Side-chain requirements of a minibinder against a deaminase-reductase domain protein

The target was a bacterial bifunctional deaminase-reductase C-terminal domain-containing protein from the Terrabacteria group.

Target sequence: MSLDGFVTGPDLDRWPGFGKGGERLHAWLTHDEGRRLSRATFAASGAVVTSRRVYDDTDGWAAEGGFFRMPVFVVTHRPHGAVRKGDTTFTFVTGGVAAAIEAARAAAGDQRVHIMGGASVIQQALRTGLVDHLRLHVVPLLLGSGTALFDGTGPELDHLDTVDTPEATHVTYRVGRVET

Starting binder sequence: SREELEARAREYFQQFLNGEITFDEFVRLIRELLGPEANIMVFAANGELLIILRYRYDGETVFVVLRSSNN

The predicted pose of the binder on its target:
Amino acid sequence: MSLDGFVTGPDLDRWPGFGKGGERLHAWLTHDEGRRLSRATFAASGAVVTSRRVYDDTDGWAAEGGFFRMPVFVVTHRPHGAVRKGDTTFTFVTGGVAAAIEAARAAAGDQRVHIMGGASVIQQALRTGLVDHLRLHVVPLLLGSGTALFDGTGPELDHLDTVDTPEATHVTYRVGRVET
Amino acid sequence: SREELEARAREYFQQFLNGEITFDEFVRLIRELLGPEANIMVFAANGELLIILRYRYDGETVFVVLRSSNN
Repeated sequence: MSLDGFVTGPDLDRWPGFGKGGERLHAWLTHDEGRRLSRATFAASGAVVTSRRVYDDTDGWAAEGGFFRMPVFVVTHRPHGAVRKGDTTFTFVTGGVAAAIEAARAAAGDQRVHIMGGASVIQQALRTGLVDHLRLHVVPLLLGSGTALFDGTGPELDHLDTVDTPEATHVTYRVGRVET
Repeated sequence: SREELEARAREYFQQFLNGEITFDEFVRLIRELLGPEANIMVFAANGELLIILRYRYDGETVFVVLRSSNN
């Protein structure tokens, strides 16, 4: 996420995936601490939830879609048969974000579910009350436009941890229930 | 050719992995090679770095997948 709250740059029609300049949002993954954080996240995870847009923009992570090595649940409005790539099975869920999270929990067993995004999936997931933790990777970048991660009021957040690096500030929050 | 572009992209990725160039230099070289609208998507899982290059060649969308490790 950029400092000004974007998870993609602008102009997704010309730059599918992360928009214009969006690769800068993920450069922290190329550094040792970023790779260590990613390893820890996936070691604790048993399933992934993501959007159909992210799946389509990468062609299911092309030939290397198997690098997840766990079930991936793709949130979509359109039915699609499951896709197997190596040790990864992509299952397309049409019942909404809550249904995708529940399917991912069933597949993960005692391990965590990693919600990888995009923004619409994360926003909907936060509204379900099914998200326990929110981790942000705040890069020292002002994009000025793009896809905003947050679109309105959400649940209360309690700070749990901060890891500060030159590439990004990694912040973890516990997600509370939305007050009515 | 498309094969020549992919071979050069893989050379730049190897230089980046070896620490010979920074990530910003890698991105610049990729855009010089594949065009200014080349899309560079970075992912990581299980300690592996995965970079997906998406660009247009001869009216087609081409994907090149660059992976840091297979062990």

All structures and binding outcomes described here were computed by a model, and none was measured.

The first variant combined the binder swaps Pro36Tyr, Asn39Tyr and Ile52Trp, and was predicted to bind worse than the starting sequence. Both tyrosines made backbone-mediated hydrogen bonds, at target Trp15 and Pro16 respectively. On the second strand, however, Ile52 had rested against target Thr58 and Trp61, whereas tryptophan kept only Thr58, and binder Leu50 also lost Trp61. The large ring may have crowded this patch. The starting design remained the parent sequence.

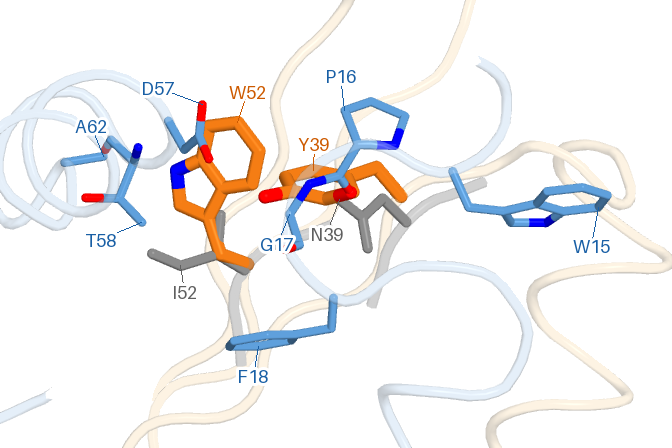
Asn39Tyr and Ile52Trp near target Trp15, Pro16 and Thr58, with old side chains gray, new ones orange and target residues blue. The close-ups each come from a single predicted structure, whose polar contacts are dashed; the text follows the consensus of the predictions, so the two can differ.

With Asn46His and Val65Gly, the modelled interaction became much stronger. In the loop after the first strand, Asn46 had hydrogen-bonded to the backbone of target Phe67 and Phe68. Histidine kept the Phe68 bond, lay against target Phe42 and Arg69, and added a backbone hydrogen bond to target Ser38, as did binder Gly47. On the third strand, Gly65 largely gave up valine's contact with target Glu64. A better-seated loop or relief of crowding could explain the gain, and both swaps entered the parent sequence.

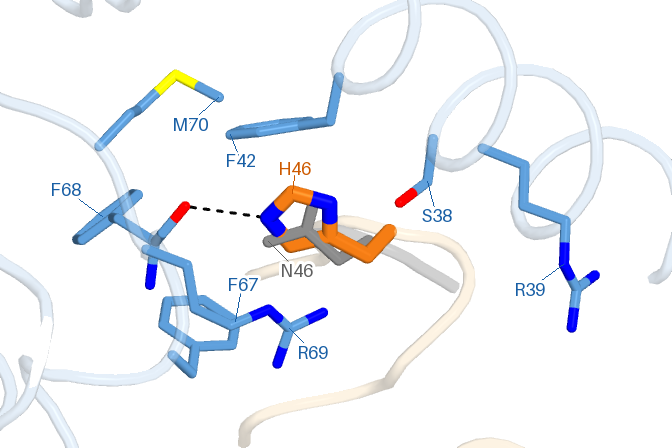
Asn46His among target Ser38, Phe42, Phe68 and Arg69.

Ala44Gly and Ala45Glu, at the end of the first strand, were expected to reduce affinity. Glycine gained a backbone hydrogen bond to target Ser38 but lost alanine's contact with target Leu29, and binder Gly47 lost its Ser38 bond. Glu45 reached target Phe68 in addition to Phe42 and Phe67, although placing a carboxylate among aromatic rings probably carried a desolvation cost.

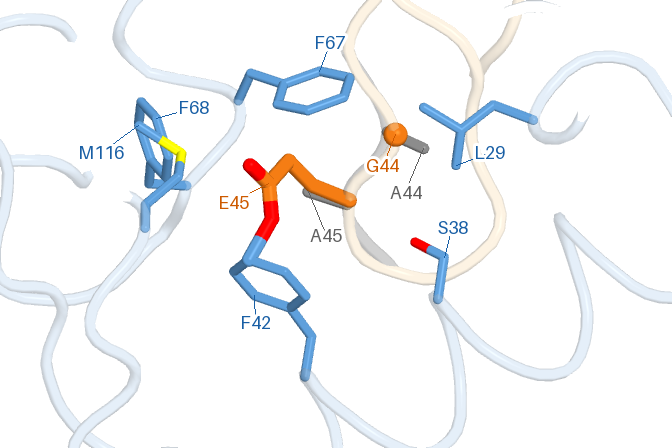
Ala44Gly and Ala45Glu beside target Leu29, Ser38, Phe42 and Phe67.

The variant carrying Ile40Leu, Phe43Asn and Leu49Val underperformed in silico. Phe43, on the first strand, had nestled among target Phe18, Thr58 and Trp61, while asparagine retained only Trp61, with a hydrogen bond. Val49 exchanged target Leu29 for Arg35, and position 40 stayed marginal. Lost hydrophobic burial was a plausible cause.

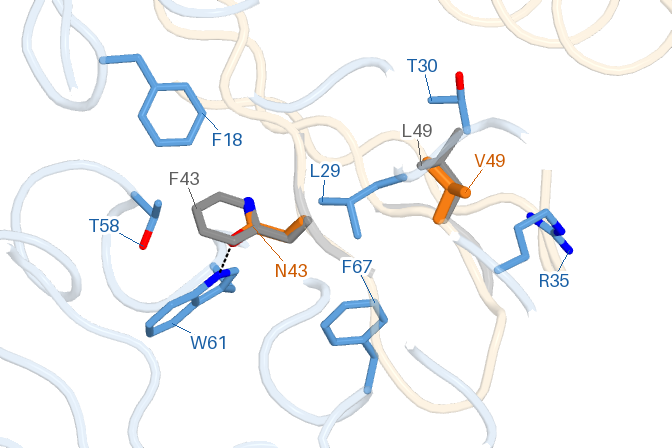
Phe43Asn and Leu49Val with target Phe18, Leu29, Arg35 and Trp61.

Together, Phe43Val, His46Trp and Arg67Val were predicted to impair binding severely. Trp46 spread further than histidine, reaching target Ala43 and Met70. Against that, Val43 lost target Phe18 and Thr58, and removing binder Arg67 from the third strand broke a salt bridge with target Glu64. These losses may have outweighed the broader loop contact, or the tryptophan may itself have been too bulky.

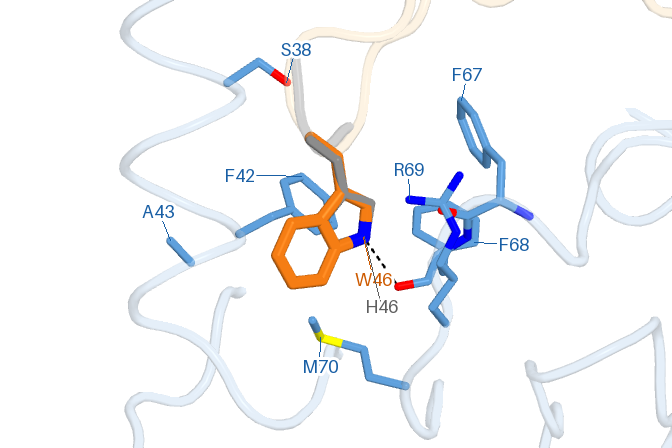
His46Trp against target Phe42, Ala43, Arg69 and Met70.

A variant with Asn39Gln, Ile52Val and Asn70Asp outperformed the parent sequence in silico and replaced it. Gln39, on the first strand, lay against target Trp15 and Pro16 without asparagine's hydrogen bond to the Pro16 backbone. Val52 held target Thr58 and Trp61 with less bulk, and position 70 had no stable contact before or after. Binder Glu37 also settled against target Arg14, and binder Arg54 regained a hydrogen bond to the backbone of target Asp57. This suggested a closer fit, though no single swap could be credited.

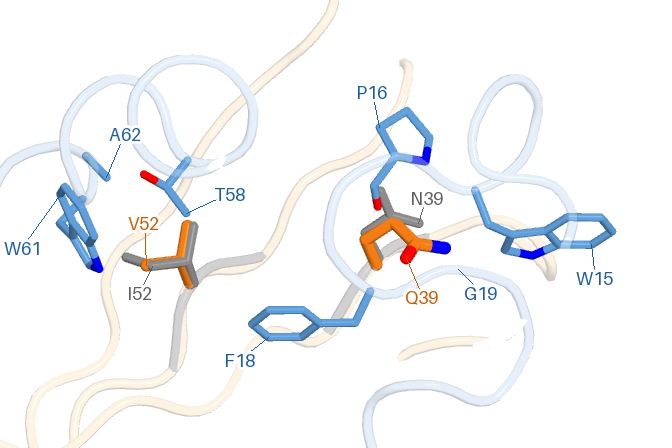
Asn39Gln and Ile52Val near target Trp15, Pro16, Thr58 and Trp61.

Phe16Leu, Ala38Val and Val64Phe left predicted binding essentially unchanged and were not retained. Leucine in the first helix only grazed target Thr30, which phenylalanine had contacted more fully. Position 38 stayed clear of the target and position 64 merely brushed target Ala62, so these sites appeared peripheral.

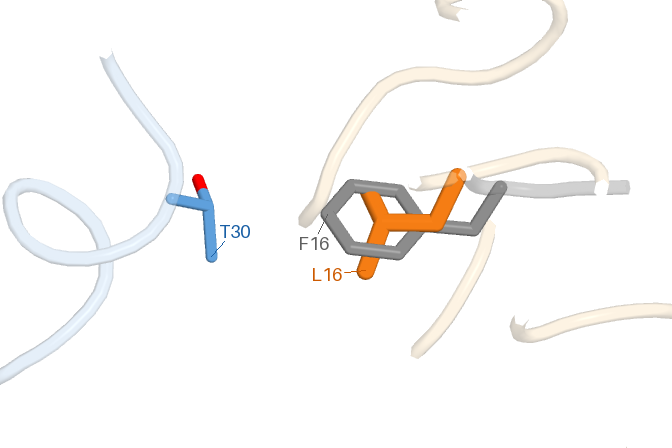
Phe16Leu opposite target Thr30.

The modelled interaction grew much weaker with Val27Ala, Leu49Arg and Leu50Phe. Leu49, on the second strand, had covered target Leu29 and Thr30. Arginine lost Leu29 and brought its positive charge close to target Arg35, a likely source of repulsion. Ala27 in the second helix no longer reached target Glu23. Phe50 kept leucine's partners, but binder Arg67 lost its salt bridge, so the damage may have had several sources.

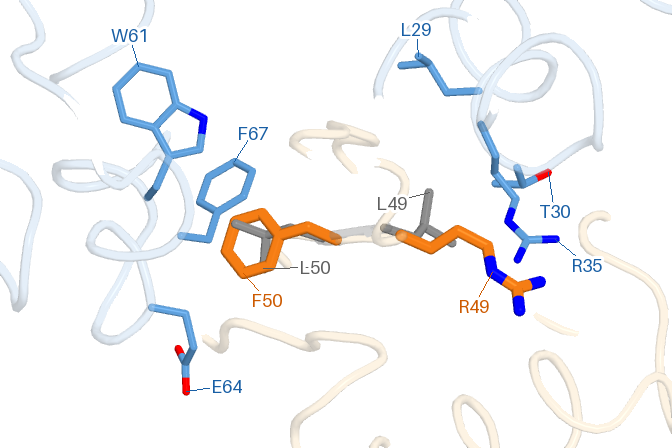
Leu49Arg and Leu50Phe among target Thr30, Arg35, Trp61 and Glu64.

Ala38Val with Glu48Asp was predicted to bind about as well as the parent sequence, which was kept. The shorter acid on the second strand preserved the salt bridge to target Arg69, and Val38 again found no lasting partner, consistent with a conservative change.

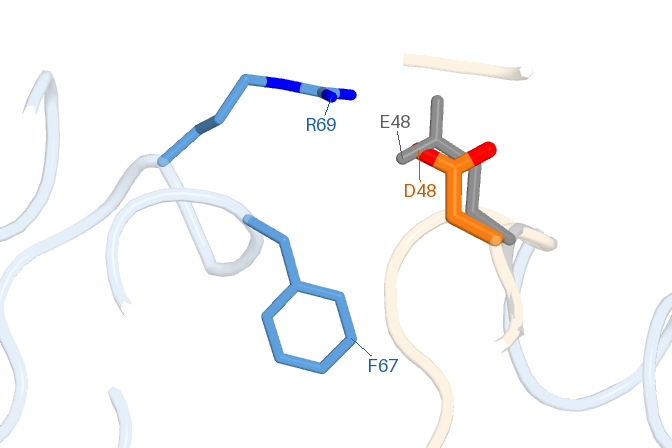
Glu48Asp beside target Phe67 and Arg69.

Combining Glu48Asp with Arg8Gln and Val64Phe made no appreciable difference to expected affinity. Here Asp48 lost the salt bridge, while binder His46 gained a hydrogen bond to target Arg69. Positions 8 and 64 had little or no contact with the target. The bridge from position 48 therefore seemed dispensable.

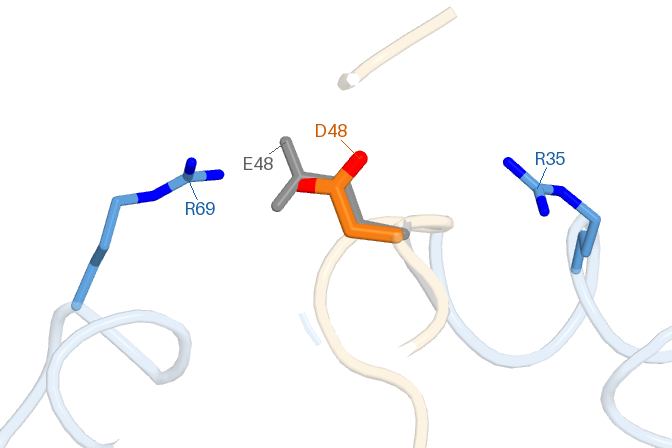
Glu48Asp with target Arg35 and Arg69.

Ile40Arg and Ala44Tyr were expected to reduce affinity sharply. Arg40 made fuller contact with target Glu23, and Tyr44 left target Leu29 for Arg35, Ser38 and a hydrogen bond to Arg39. Meanwhile binder Phe43 lost target Phe18, and binder Ala45 lost its backbone bond to target Ser38. The larger side chains may have made their new contacts by displacing the first strand.

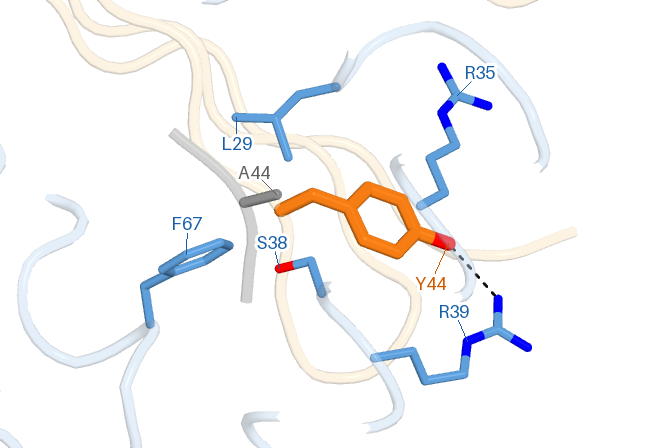
Ala44Tyr near target Leu29, Arg35, Ser38 and Arg39.

The Phe16Ile, Glu48Gln and Leu49Phe variant performed on a par with the parent sequence in silico. Ile16 lost target Thr30, Gln48 could not form the salt bridge to target Arg69, and Phe49 kept Thr30 but not target Leu29. The contacts did not explain why these losses cost so little, although position 49 at least remained large and hydrophobic.

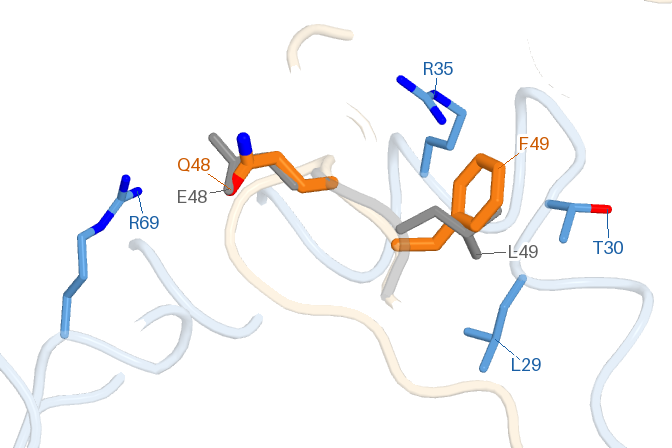
Leu49Phe and Glu48Gln with target Leu29, Thr30 and Arg69.

Predicted binding was far worse after Gln14Glu, Arg31Tyr and Ala45Asp. Tyr31, in the second helix, replaced a salt bridge to target Glu23 with a hydrogen bond, while position 14 remained out of contact. Asp45 put a charge against target Phe42, Phe67 and Phe68, and binder His46 and Gly47 lost their backbone bonds to target Ser38. As with glutamate earlier, an acid seemed ill suited to this aromatic site.

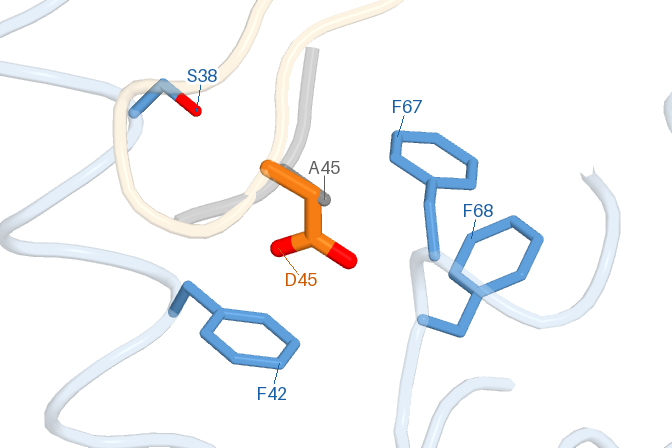
Ala45Asp among target Ser38, Phe42, Phe67 and Phe68.

Val52His paired with Arg67Ala underperformed by a wide margin in silico. Histidine kept valine's contacts with target Thr58 and Trp61 and added a hydrogen bond to the Thr58 backbone. Alanine, however, forfeited arginine's salt bridge to target Glu64 and its contact with target Phe67. That loss, a larger polar residue at position 52, or both could have been responsible.

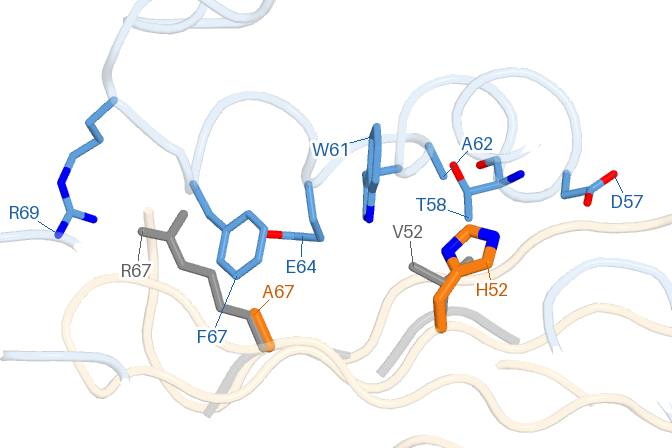
Val52His and Arg67Ala near target Thr58, Trp61, Glu64 and Phe67.

The modelled interaction held steady with Gln39Ala and the reversion His46Asn, and the parent sequence stood. Ala39 lost most of glutamine's contact with target Trp15 and Pro16. Asn46 gave up target Phe42 and Arg69 and again bonded to the backbone of target Phe67 and Phe68. Histidine thus appeared replaceable, which raised the possibility that Val65Gly had contributed to the earlier large gain.

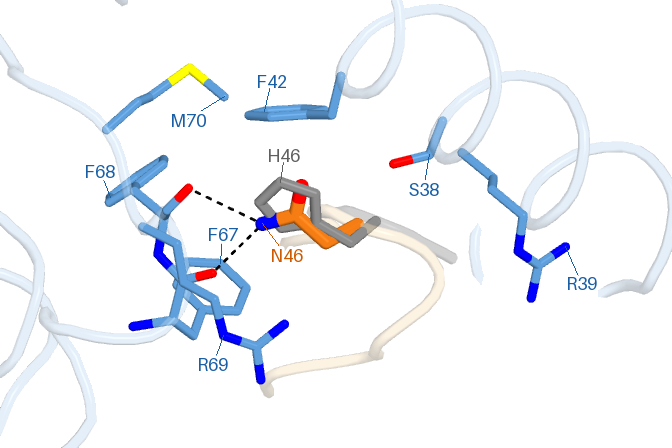
His46Asn beside target Phe42, Phe67, Phe68 and Arg69.

Gln39Asn, Glu48Asp and Arg67Met were predicted to impair binding. Asn39 recovered its hydrogen bond to the backbone of target Pro16, and Asp48 maintained the bridge to target Arg69. Methionine, long but uncharged, lost target Glu64 and only skimmed target Phe67. Since Glu48Asp had been tolerated before, the missing arginine was a reasonable suspect, though it was not tested alone.

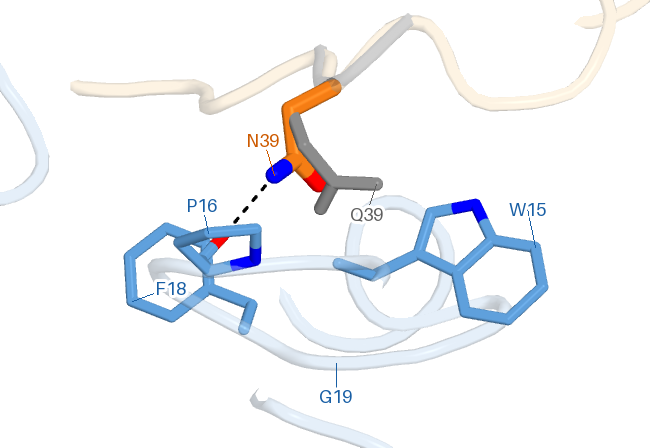
Gln39Asn next to target Trp15 and Pro16.

Gln14Arg, Phe16Leu and Glu48Asp were expected to enhance affinity and were carried forward. Their own contacts did not explain this: binder Arg14 had no stable partner, Leu16 lost target Thr30, and Asp48 lost the bridge to target Arg69. Elsewhere, binder Met41 reached target Gly17, binder Phe43 reached target Met116, and binder Ala44 traded target Leu29 for a backbone bond to Ser38. The benefit may have been indirect, through a reseating of the first strand.

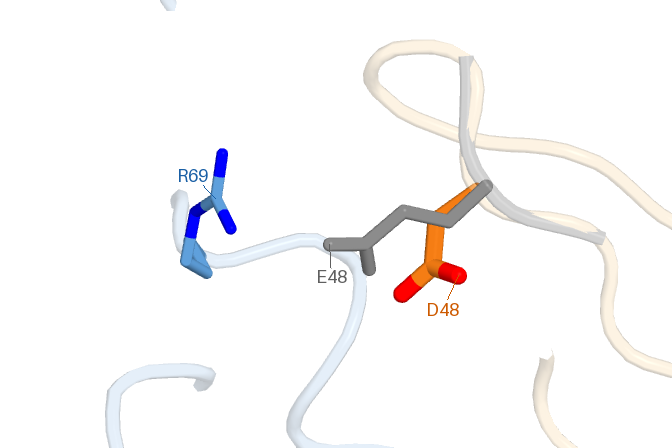
Glu48Asp and target Arg69.

This last variant was the best overall and was predicted to bind far better than the starting design. It carried Gln14Arg, Phe16Leu, Asn39Gln, Asn46His, Glu48Asp, Ile52Val, Val65Gly and Asn70Asp.

Final binder sequence: SREELEARAREYFRQLLNGEITFDEFVRLIRELLGPEAQIMVFAAHGDLLIVLRYRYDGETVFVGLRSSDN

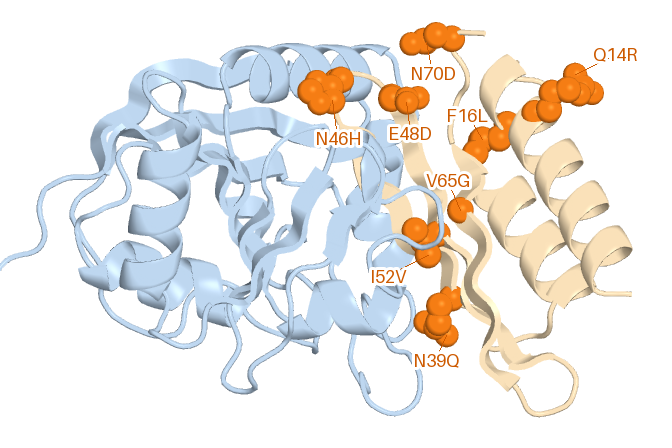
The final complex, with the target pale blue, the binder pale orange and side chains that differ from the start as orange spheres.

Because swaps were always made in groups, the preferences of single positions remained inferences. The predictions favored a hydrophobic face on the binder's first two strands: Phe43 against target Phe18, Thr58 and Trp61, a compact valine at 52, and leucine or a similarly large nonpolar residue at 49. They also favored alanines at 44 and 45, where the binder backbone bonded to target Ser38, with histidine or asparagine at 46 and glycine at 65. Around this core, the best designs kept salt bridges from binder Arg31, Glu37, Arg54 and Arg67 to target Glu23, Arg14, Asp57 and Glu64, respectively. Binder positions 16, 38, 48 and 64 were tolerant.

The predictions disfavored variants that removed binder Arg67, shrank Phe43, placed an acid at 45 or a positive charge at 49, or put a ring at 44 or 52. Added contacts from a larger side chain often came with losses elsewhere, and the favored designs were those that kept the strands and their connecting loop closely seated on the target.